# Side-chain swaps in an antibody against ferredoxin

The surface of ferredoxin covered by this antibody Fv centres on a loop of glycines, cysteines and exposed hydrophobic side chains. Short helical stretches flank it, mixing charged and nonpolar groups.

Target sequence: MPQITAQGKTFTCDRGENLRDVLLKNKVDLYNEAASFINCYGLGTCGTCTVEIEGEVSAPSWQEKARLSLPPHHPNTTRRLACQVQVLGDVTVKKYEGFWGHEEKVKWT

Starting antibody: VH: QVQLKESGPGLVAPSQSLSITCTVSGFDLEIKNVNWVRQPPGKGLEWLGMISYKDRTFYNSALKSRLSISKDNSKSQVFLKMNSLHTDDTARYYCARMDEINENYWGQGTTLTVSS VL: DIQMTQSPASLSASVGETVTITCRASGNLDYDVAWYQQKQGKSPQLLVYYAFLPADGVPSRFSGSGSGTQYSLKINSLQPEDFGSYYCQHPSNGELTFGGGTKLEIK

Folding the sequences together gives this model.
């Protein structure tokens, strides 16, 4: 079973599980600021689940690439939208500051 | 498979209270938000409120004094309550999940008629 | 709270024509606009999010555009299945706001 390390926590999931869902089930603070309360009323919080991932995960879909290429994100970012990620093996997750998780200062590891 | 289904009283008298239940399946209320939207006959969509996965509630400010949203995670149910009904509250009531990219799901809706 | 004005309220067009529906807001929406289609007797369905990104499975004849306080949905080469109502939506300050809707009738 894949092992996930995030926000000082370690837990497992089934291969192919959605990363956003697994992080929330394990009480990880995935969303920053007001996004932690609102988290996608519709599409306004798409891009707020941004994280950096090291490990075995699914490749980005074209929708994920398109959203991450738009402001406030930087084009060609290597970060991922957790809601678009399937966990395929062991992973480590890092969250950055900013409403969208788009800034350069690390919030947690 | 994600599904949402509304059930309610159908017909209610003015000044009474409405209670509608949204029963969900295929997802966990502890990690997903649920919204309530209504649509009067022949009119547009009106957002009523939302309950977040963290149990925080948000309401349409024009209706806030009359609305209450709650949920029971273990029963996979979300509840809409509205007090002091008027005939203008006659509408189709939807529960919906309007989450991340490609995760926009609506129930069929249930009709409420407010009439004496 | 941001107010949304959608225009036109209704319009008629023939199959093969191109139509544009506009949503204007009282403040800057920062591209955070979604468009929904509702066919008669059905629940709404998402067409476009973040002003111009198509939802999964949406035909390429649907496109969104805009910036600031004005956003549009364009439907190229109308098909018979495109009739129904269209709504813009924006989240702000803990609320979701829908536009008043546009009823599209196919001649």
């Amino acid at each position: 079973m894949p092992q996930i390390t995030a926000q000082g926590k370690t837990f497992t999931c089934d291969r192919g599980e959605n990363l956003r869902d697994v992080l929330l089930k394990n009480k990880v603070d995935l969303y920053n600021e007001a996004a932690s309360f609102i988290n996608c009323y519709g599409l306004g919080t798409c891009g707020t689940c941004t994280v950096e991932i090291e490990g075995e995960v699914s490749a980005p879909s074209w929708q994920e690439k398109a959203r991450l290429s738009l402001p406030p994100h930087h084009p060609n970012t290597t970060r991922r939208l957790a809601c678009q990620v399937q966990v395929l093996g062991d992973v480590t997750v890092k969250k950055y500051e900013g409403f969208w998780g788009h800034e350069e200062k690390v919030k947690w590891t | 498979q994600v599904q949402l289904k509304e059930s309610g009283p159908g017909l209610v008298a003015p000044s009474q209270s409405l209670s509608i239940t949204c029963t969900v399946s295929g997802f966990d209320l502890e990690i997903k938000n649920v919204n309530w939207v209504r649509q009067p006959p022949g009119k547009g969509l009106e957002w009523l409120g939302m309950i977040s996965y963290k149990d925080r509630t948000f309401y349409n400010s024009a209706l806030k004094s009359r609305l209450s949203i709650s949920k029971d995670n273990s029963k996979s149910q979300v509840f809409l309550k509205m007090n002091s009904l008027h005939t203008d509250d006659t509408a189709r009531y939807y529960c919906a999940r309007m989450d991340e990219i490609n995760e926009n799901y609506w129930g069929q809706g249930t009709t409420l008629t407010v009439s004496s | 709270d941001i107010q949304m004005t959608q225009s036109p309220a209704s319009l008629s067009a023939s199959v093969g024509e191109t139509v544009t529906i506009t949503c204007r807001a009282s403040g800057n929406l920062d591209y955070d606009v979604a468009w929904y289609q509702q066919k008669q007797g059905k629940s709404p369905q998402l067409l476009v999010y973040y002003a111009f990104l198509p939802a999964d499975g949406v035909p390429s004849r649907f496109s969104g555009s805009g910036s600031g306080t004005q956003y549009s949905l364009k439907i190229n080469s109308l098909q018979p299945e495109d009739f129904g109502s269209y709504y813009c939506q924006h989240p702000s300050n803990g609320e979701l706001t829908f536009g008043g809707g546009t009823k599209l009738e196919i001649k």

All structures here are modelled, and each verdict on binding comes from a computed assessment of the interface, with nothing measured. Antibody residues are marked HC (heavy chain) or LC (light chain) and numbered sequentially along each chain; unmarked residues belong to the target.

Initially, HC CDR1 meets the helix bearing Arg20, Asp21 and Leu24, both CDR3 loops approach the central loop around Tyr41, and LC CDR2 lies against Arg67 and Leu70. Each mutant is compared with the baseline, the best design up to that point.

## HC Ser52Ile and HC Asn102Arg

This pair is predicted to be strongly deleterious. In the baseline, HC Ser52 in CDR2 only grazes Phe37, and HC Asn102 in CDR3 grazes Gln63. Both replacements are bulkier and may not fit, but the mutant has no reliable pose to show this. The starting design remains the baseline.

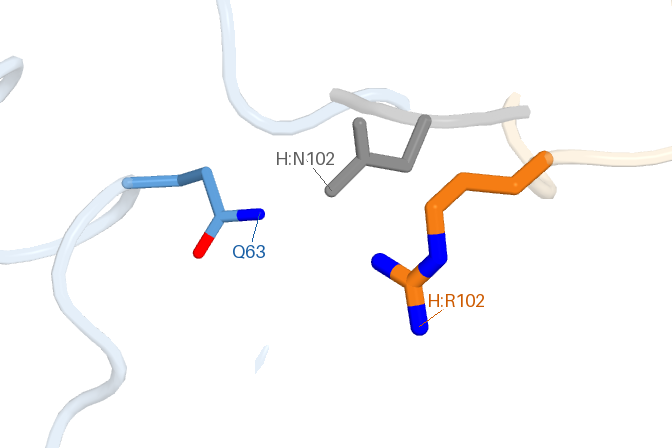
HC Asn102Arg beside Gln63, with the old side chain gray, the new one orange and the target blue, as in all close-ups. Here and below, any dashes link polar atoms that lie close in one sampled model; the text follows the consensus of the predictions, so the two can differ.

## HC Phe58Met, HC Glu100Arg and LC Leu96Phe

Much weaker binding is predicted, and the swaps are dropped. HC Phe58 and LC Leu96 originally rest against Tyr41, while HC Glu100 forms a salt bridge with Arg20 and a hydrogen bond with Tyr31. Reversing that charge could turn attraction into repulsion, although the mutant's placement is too uncertain to tell.

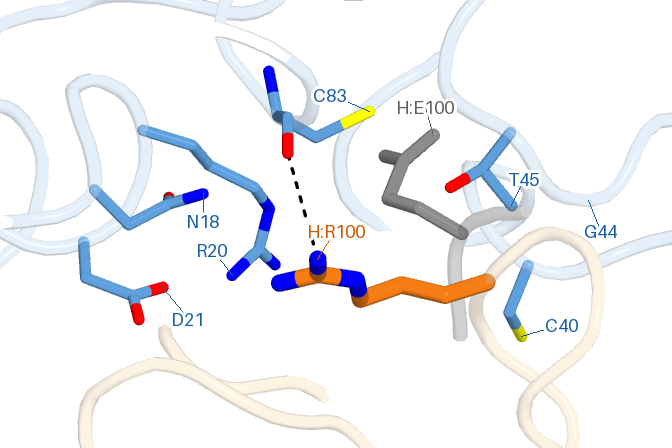
HC Glu100Arg with Arg20, Asp21 and Cys83.

## HC Tyr53Thr, HC Glu100Tyr and LC Asp32Ser

The trio is predicted to be very harmful and is discarded. Threonine offers Leu24 less surface than the ring of HC Tyr53, tyrosine cannot reproduce the HC Glu100 salt bridge, and LC Asp32 has only a glancing contact with Leu43 to lose. Without a dependable pose, their shares are unknown.

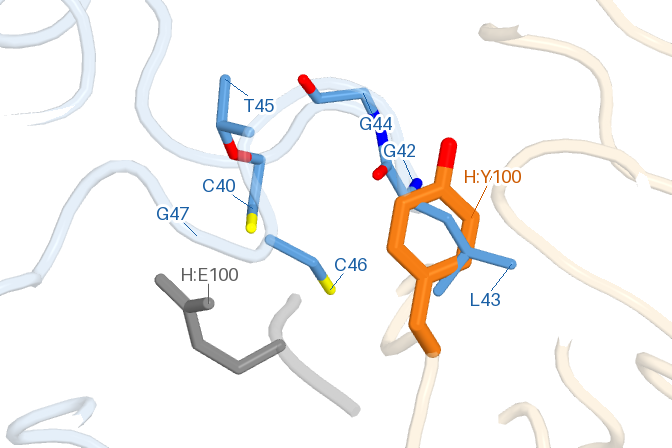
HC Glu100Tyr, overlaid on the baseline pose, near the loop from Cys40 to Gly47.

## LC Tyr49Gly and LC Pro54Asp

Together these swaps are predicted to be beneficial, and the mutant becomes the baseline. The framework residue LC Tyr49 brushes Leu43 and Gln63; glycine keeps only the first contact. In CDR2, LC Pro54 lies against Trp62, whereas aspartate hydrogen-bonds to Gln63 through its backbone. Removing a ring and a rigid proline may let the loop settle differently.

The effects spread. LC Leu53 shifts from Arg67 to Trp62, HC Ile101 meets Gly44, and HC Glu103 approaches the like-charged Asp21. The HC Glu100 salt bridge disappears, as does a hydrogen bond from LC Tyr50 to the Pro71 backbone, so no single contact explains the gain.

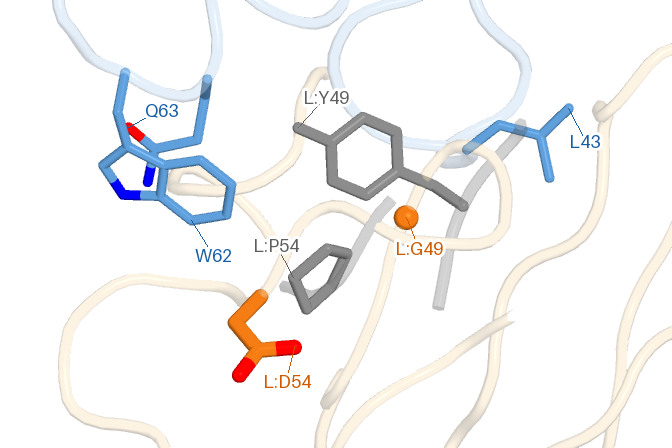
LC Tyr49Gly and LC Pro54Asp with Leu43, Trp62 and Gln63.

## HC Lys32Tyr, HC Phe58Tyr and HC Ile101Met

This mutant is predicted to bind more tightly and takes over as the baseline. HC Lys32 in CDR1 pairs with Asp21 but also sits near the positive Arg20. Tyrosine lies against both and hydrogen-bonds to Asp21, plausibly keeping a polar partnership without the repulsion.

HC Tyr58 retains the contact with Phe37 but loses Ile38. HC Met101 trades packing on Gly44 for light touches on Gly44, Thr45 and Gln84. HC Glu103 also moves clear of Asp21. The credit belongs to the set.

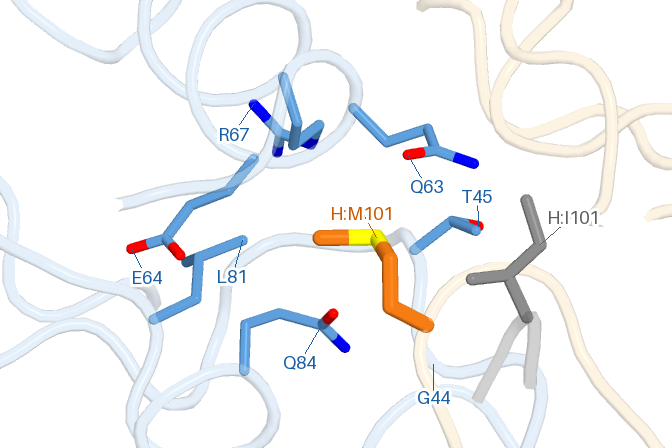
HC Ile101Met with Gly44, Thr45 and Gln84.

## HC Met98Arg and LC Pro91Leu

The prediction for these CDR3 swaps is harmful, so neither is kept. HC Met98 shares a backbone-to-backbone hydrogen bond with Gly42. Arginine loses it, although it packs against Gly42 and Leu43 and bonds to the Leu43 backbone. LC Leu91 keeps proline's contact with Tyr41 but not with Leu43, and LC Asp56 loses its bond to Gln63. The original fit around the loop may matter more than the new contacts.

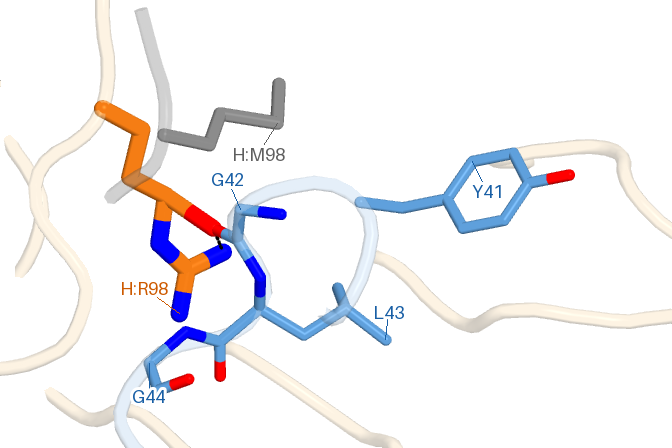
HC Met98Arg beside Tyr41, Gly42, Leu43 and Gly44.

## LC Asp32Tyr and LC Gly94Ser

Binding is predicted to weaken, and the baseline stands. In CDR1, LC Tyr32 reaches further than aspartate, resting on Cys46 and hydrogen-bonding to Trp100. In CDR3, however, LC Ser94 loses glycine's backbone bond to Tyr41 and makes no lasting contact. Perhaps this turn needs the backbone freedom of glycine.

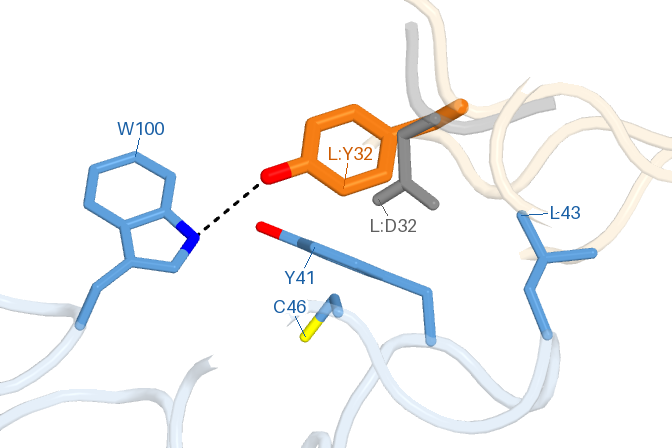
LC Asp32Tyr with Leu43, Cys46 and Trp100.

## HC Met50Lys and HC Asp99Trp

These swaps are predicted to be highly deleterious and are set aside. HC Met50 in CDR2 packs against Tyr41, which lysine hardly reaches. HC Trp99 replaces aspartate's faint contacts along the central loop with a backbone-to-backbone bond to Gly44. That gain may be outweighed by putting a charge where nonpolar packing was, or by tryptophan's bulk.

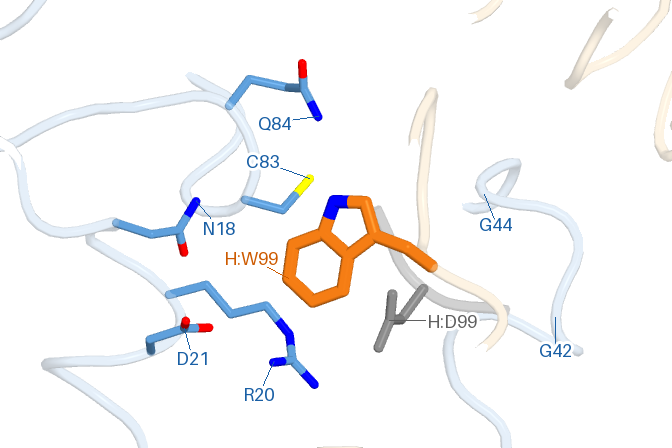
HC Asp99Trp with Arg20, Gly42 and Gly44.

## HC Glu100Asp and LC Glu95Gln

The pair is predicted to be severely harmful and is rejected. In this baseline, HC Glu100 merely skims Gly44, Cys83 and Gln84, and LC Glu95 bonds to Tyr41 through its backbone. The mutant finds no convincing pose, and these contacts do not explain why such conservative swaps cost so much.

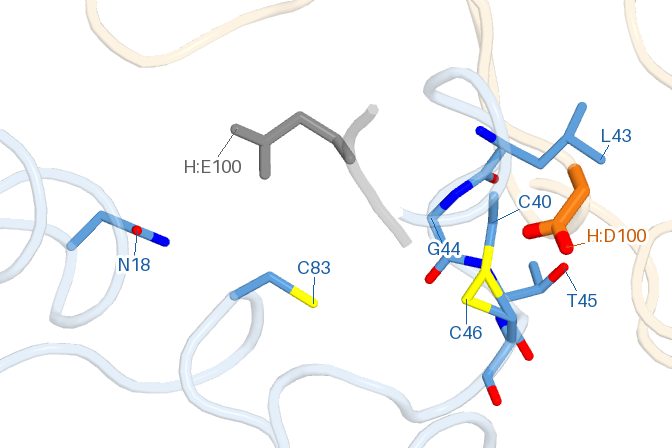
HC Glu100Asp, overlaid on the baseline pose, near Gly44, Thr45 and Cys83.

## HC Tyr32Lys and HC Met101Ile

These two reversions are predicted to be deleterious, leaving the baseline in place. HC Lys32 regains both its salt bridge with Asp21 and its awkward closeness to Arg20. HC Ile101 again packs on Gly44, and LC Gln89 picks up Gly42. Because HC Tyr58 is unchanged, the comparison supports HC Tyr32 and HC Met101 as a pair, without separating them.

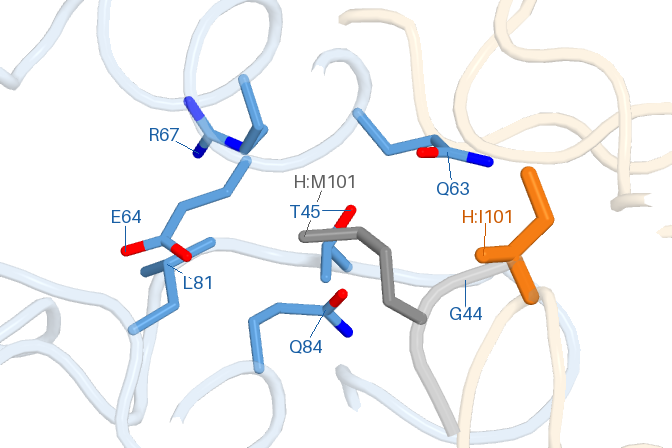
HC Met101Ile with Gly44, Thr45 and Gln84.

## HC Tyr53Val and HC Asp99Gln

Far weaker binding is predicted, and neither swap survives. Valine may be too short to replace HC Tyr53 against Leu24, while glutamine lengthens and neutralizes HC Asp99 beside the central loop. No trustworthy pose distinguishes these possibilities.

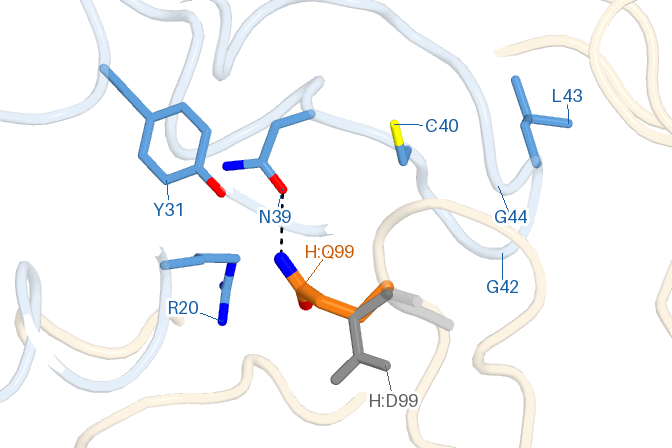
HC Asp99Gln with Arg20, Gly42, Leu43 and Gly44.

## HC Asp99Tyr, LC Gln89Leu and LC Leu96Phe

This combination is predicted to be very harmful and goes no further. HC Asp99 and LC Gln89 lightly touch Leu43, and LC Leu96 sits against Tyr41. Two added rings could crowd the loop, though the mutant cannot be placed with confidence.

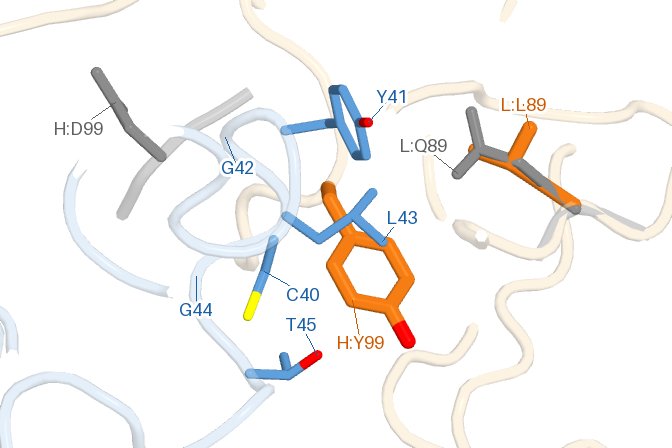
HC Asp99Tyr and LC Gln89Leu, overlaid on the baseline pose, along the loop from Cys40 to Thr45.

## HC Tyr32Gln, HC Glu100Met and HC Met101His

The prediction is strongly deleterious, so the baseline holds. Glutamine can hydrogen-bond but lacks the ring that HC Tyr32 lays against Arg20 and Asp21. The other swaps alter CDR3 residues that just brush Gly44 and Gln84. The mutant's own contacts remain unresolved.

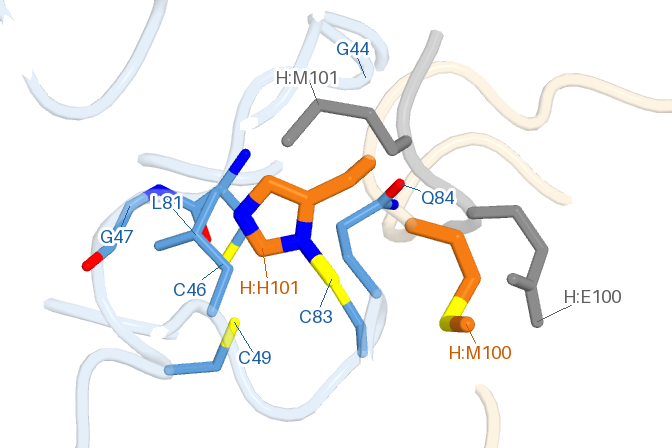
HC Glu100Met and HC Met101His with Gly44, Cys83 and Gln84.

## HC Met50Val, LC Tyr50Arg and LC Asn93Phe

This mutant is predicted to bind more weakly and is not retained. HC Val50 loses methionine's contact with Tyr41, which LC Phe93 only grazes. LC Tyr50 packs against Cys46, Arg67 and Leu70 and hydrogen-bonds to Arg67. Arginine keeps Cys46 and gains packing and a backbone bond with Thr45, but puts a positive charge near Arg67. Lost packing and repulsion may both contribute.

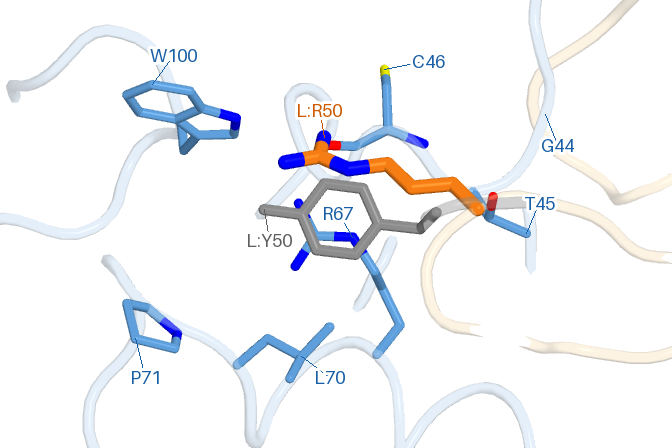
LC Tyr50Arg with Thr45, Cys46, Arg67 and Leu70.

## HC Tyr53Gly, HC Asn102Ile and LC Leu53His

These swaps are predicted to be markedly harmful and are left behind. Glycine removes the side chain that covers Leu24, while HC Asn102 and LC Leu53 have only marginal contacts around Gln63. No credible pose emerges. The three tested swaps of HC Tyr53 all remove its ring, suggesting that it matters, but none occurs alone.

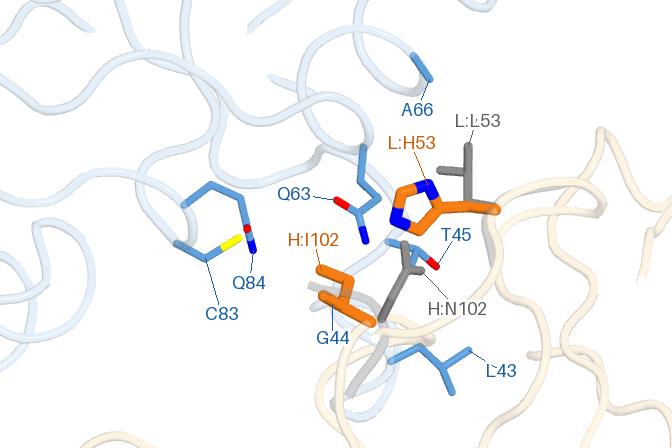
HC Asn102Ile and LC Leu53His, overlaid on the baseline pose, near Thr45, Gln63 and Ala66.

## HC Ser52Met, LC Tyr50Phe and LC Leu96Phe

Much weaker binding is predicted, and the baseline is unchanged. LC Phe50 lacks the hydroxyl available to bond with Arg67, and the other swaps add bulk beside Phe37 and Tyr41. The pose is again unreliable. All three mutants containing LC Leu96Phe fare very poorly, though always alongside other swaps.

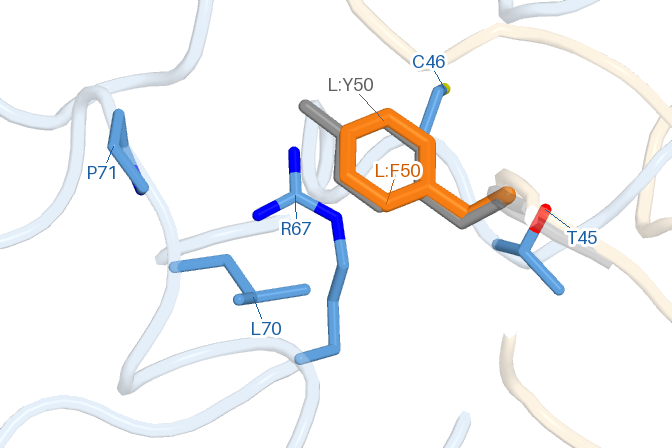
LC Tyr50Phe, overlaid on the baseline pose, with Cys46, Arg67 and Leu70.

## The resulting design

The best design carries LC Tyr49Gly, LC Pro54Asp, HC Lys32Tyr, HC Phe58Tyr and HC Ile101Met. It is predicted to bind much more tightly than the starting antibody, with moderate confidence in the modelled interface.

Final antibody: VH: QVQLKESGPGLVAPSQSLSITCTVSGFDLEIYNVNWVRQPPGKGLEWLGMISYKDRTYYNSALKSRLSISKDNSKSQVFLKMNSLHTDDTARYYCARMDEMNENYWGQGTTLTVSS VL: DIQMTQSPASLSASVGETVTITCRASGNLDYDVAWYQQKQGKSPQLLVGYAFLDADGVPSRFSGSGSGTQYSLKINSLQPEDFGSYYCQHPSNGELTFGGGTKLEIK

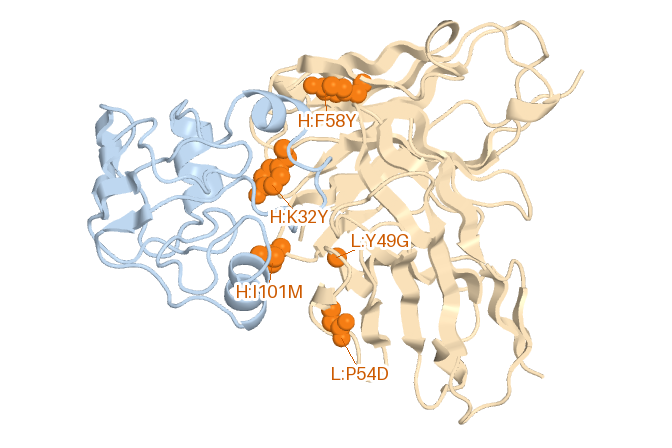
The whole final complex, with ferredoxin pale blue, the antibody pale orange and side chains that differ from the start as orange spheres.

## What this surface asks of a binder

At the central loop, the predictions favor nonpolar packing combined with backbone hydrogen bonds. HC Met50, LC Pro91 and LC Leu96 surround Tyr41, the backbones of LC Gly94 and LC Glu95 bond to it, and HC Met98 pairs with the Gly42 backbone.

On the flanks, they favor tyrosines, whose uncharged rings can pack against charged and nonpolar groups alike. HC Tyr32 meets Arg20 and Asp21 beside HC Ile31, HC Tyr53 covers Leu24, and HC Tyr58 joins HC Arg56 on Phe37. LC Tyr50 bonds to Arg67 and shares Leu70 with LC Phe52, while LC Asp56 bonds to Gln63. Glycine at LC 49 and aspartate at LC 54 are favored as a pair.

The predictions argue against positive charge near Arg20 or Arg67, loss of the flanking rings, and extra bulk around the central loop. They also discourage changing HC Asp99 or HC Glu100, despite their sparse contacts. Since every mutant combines swaps, each preference for a single position remains an inference.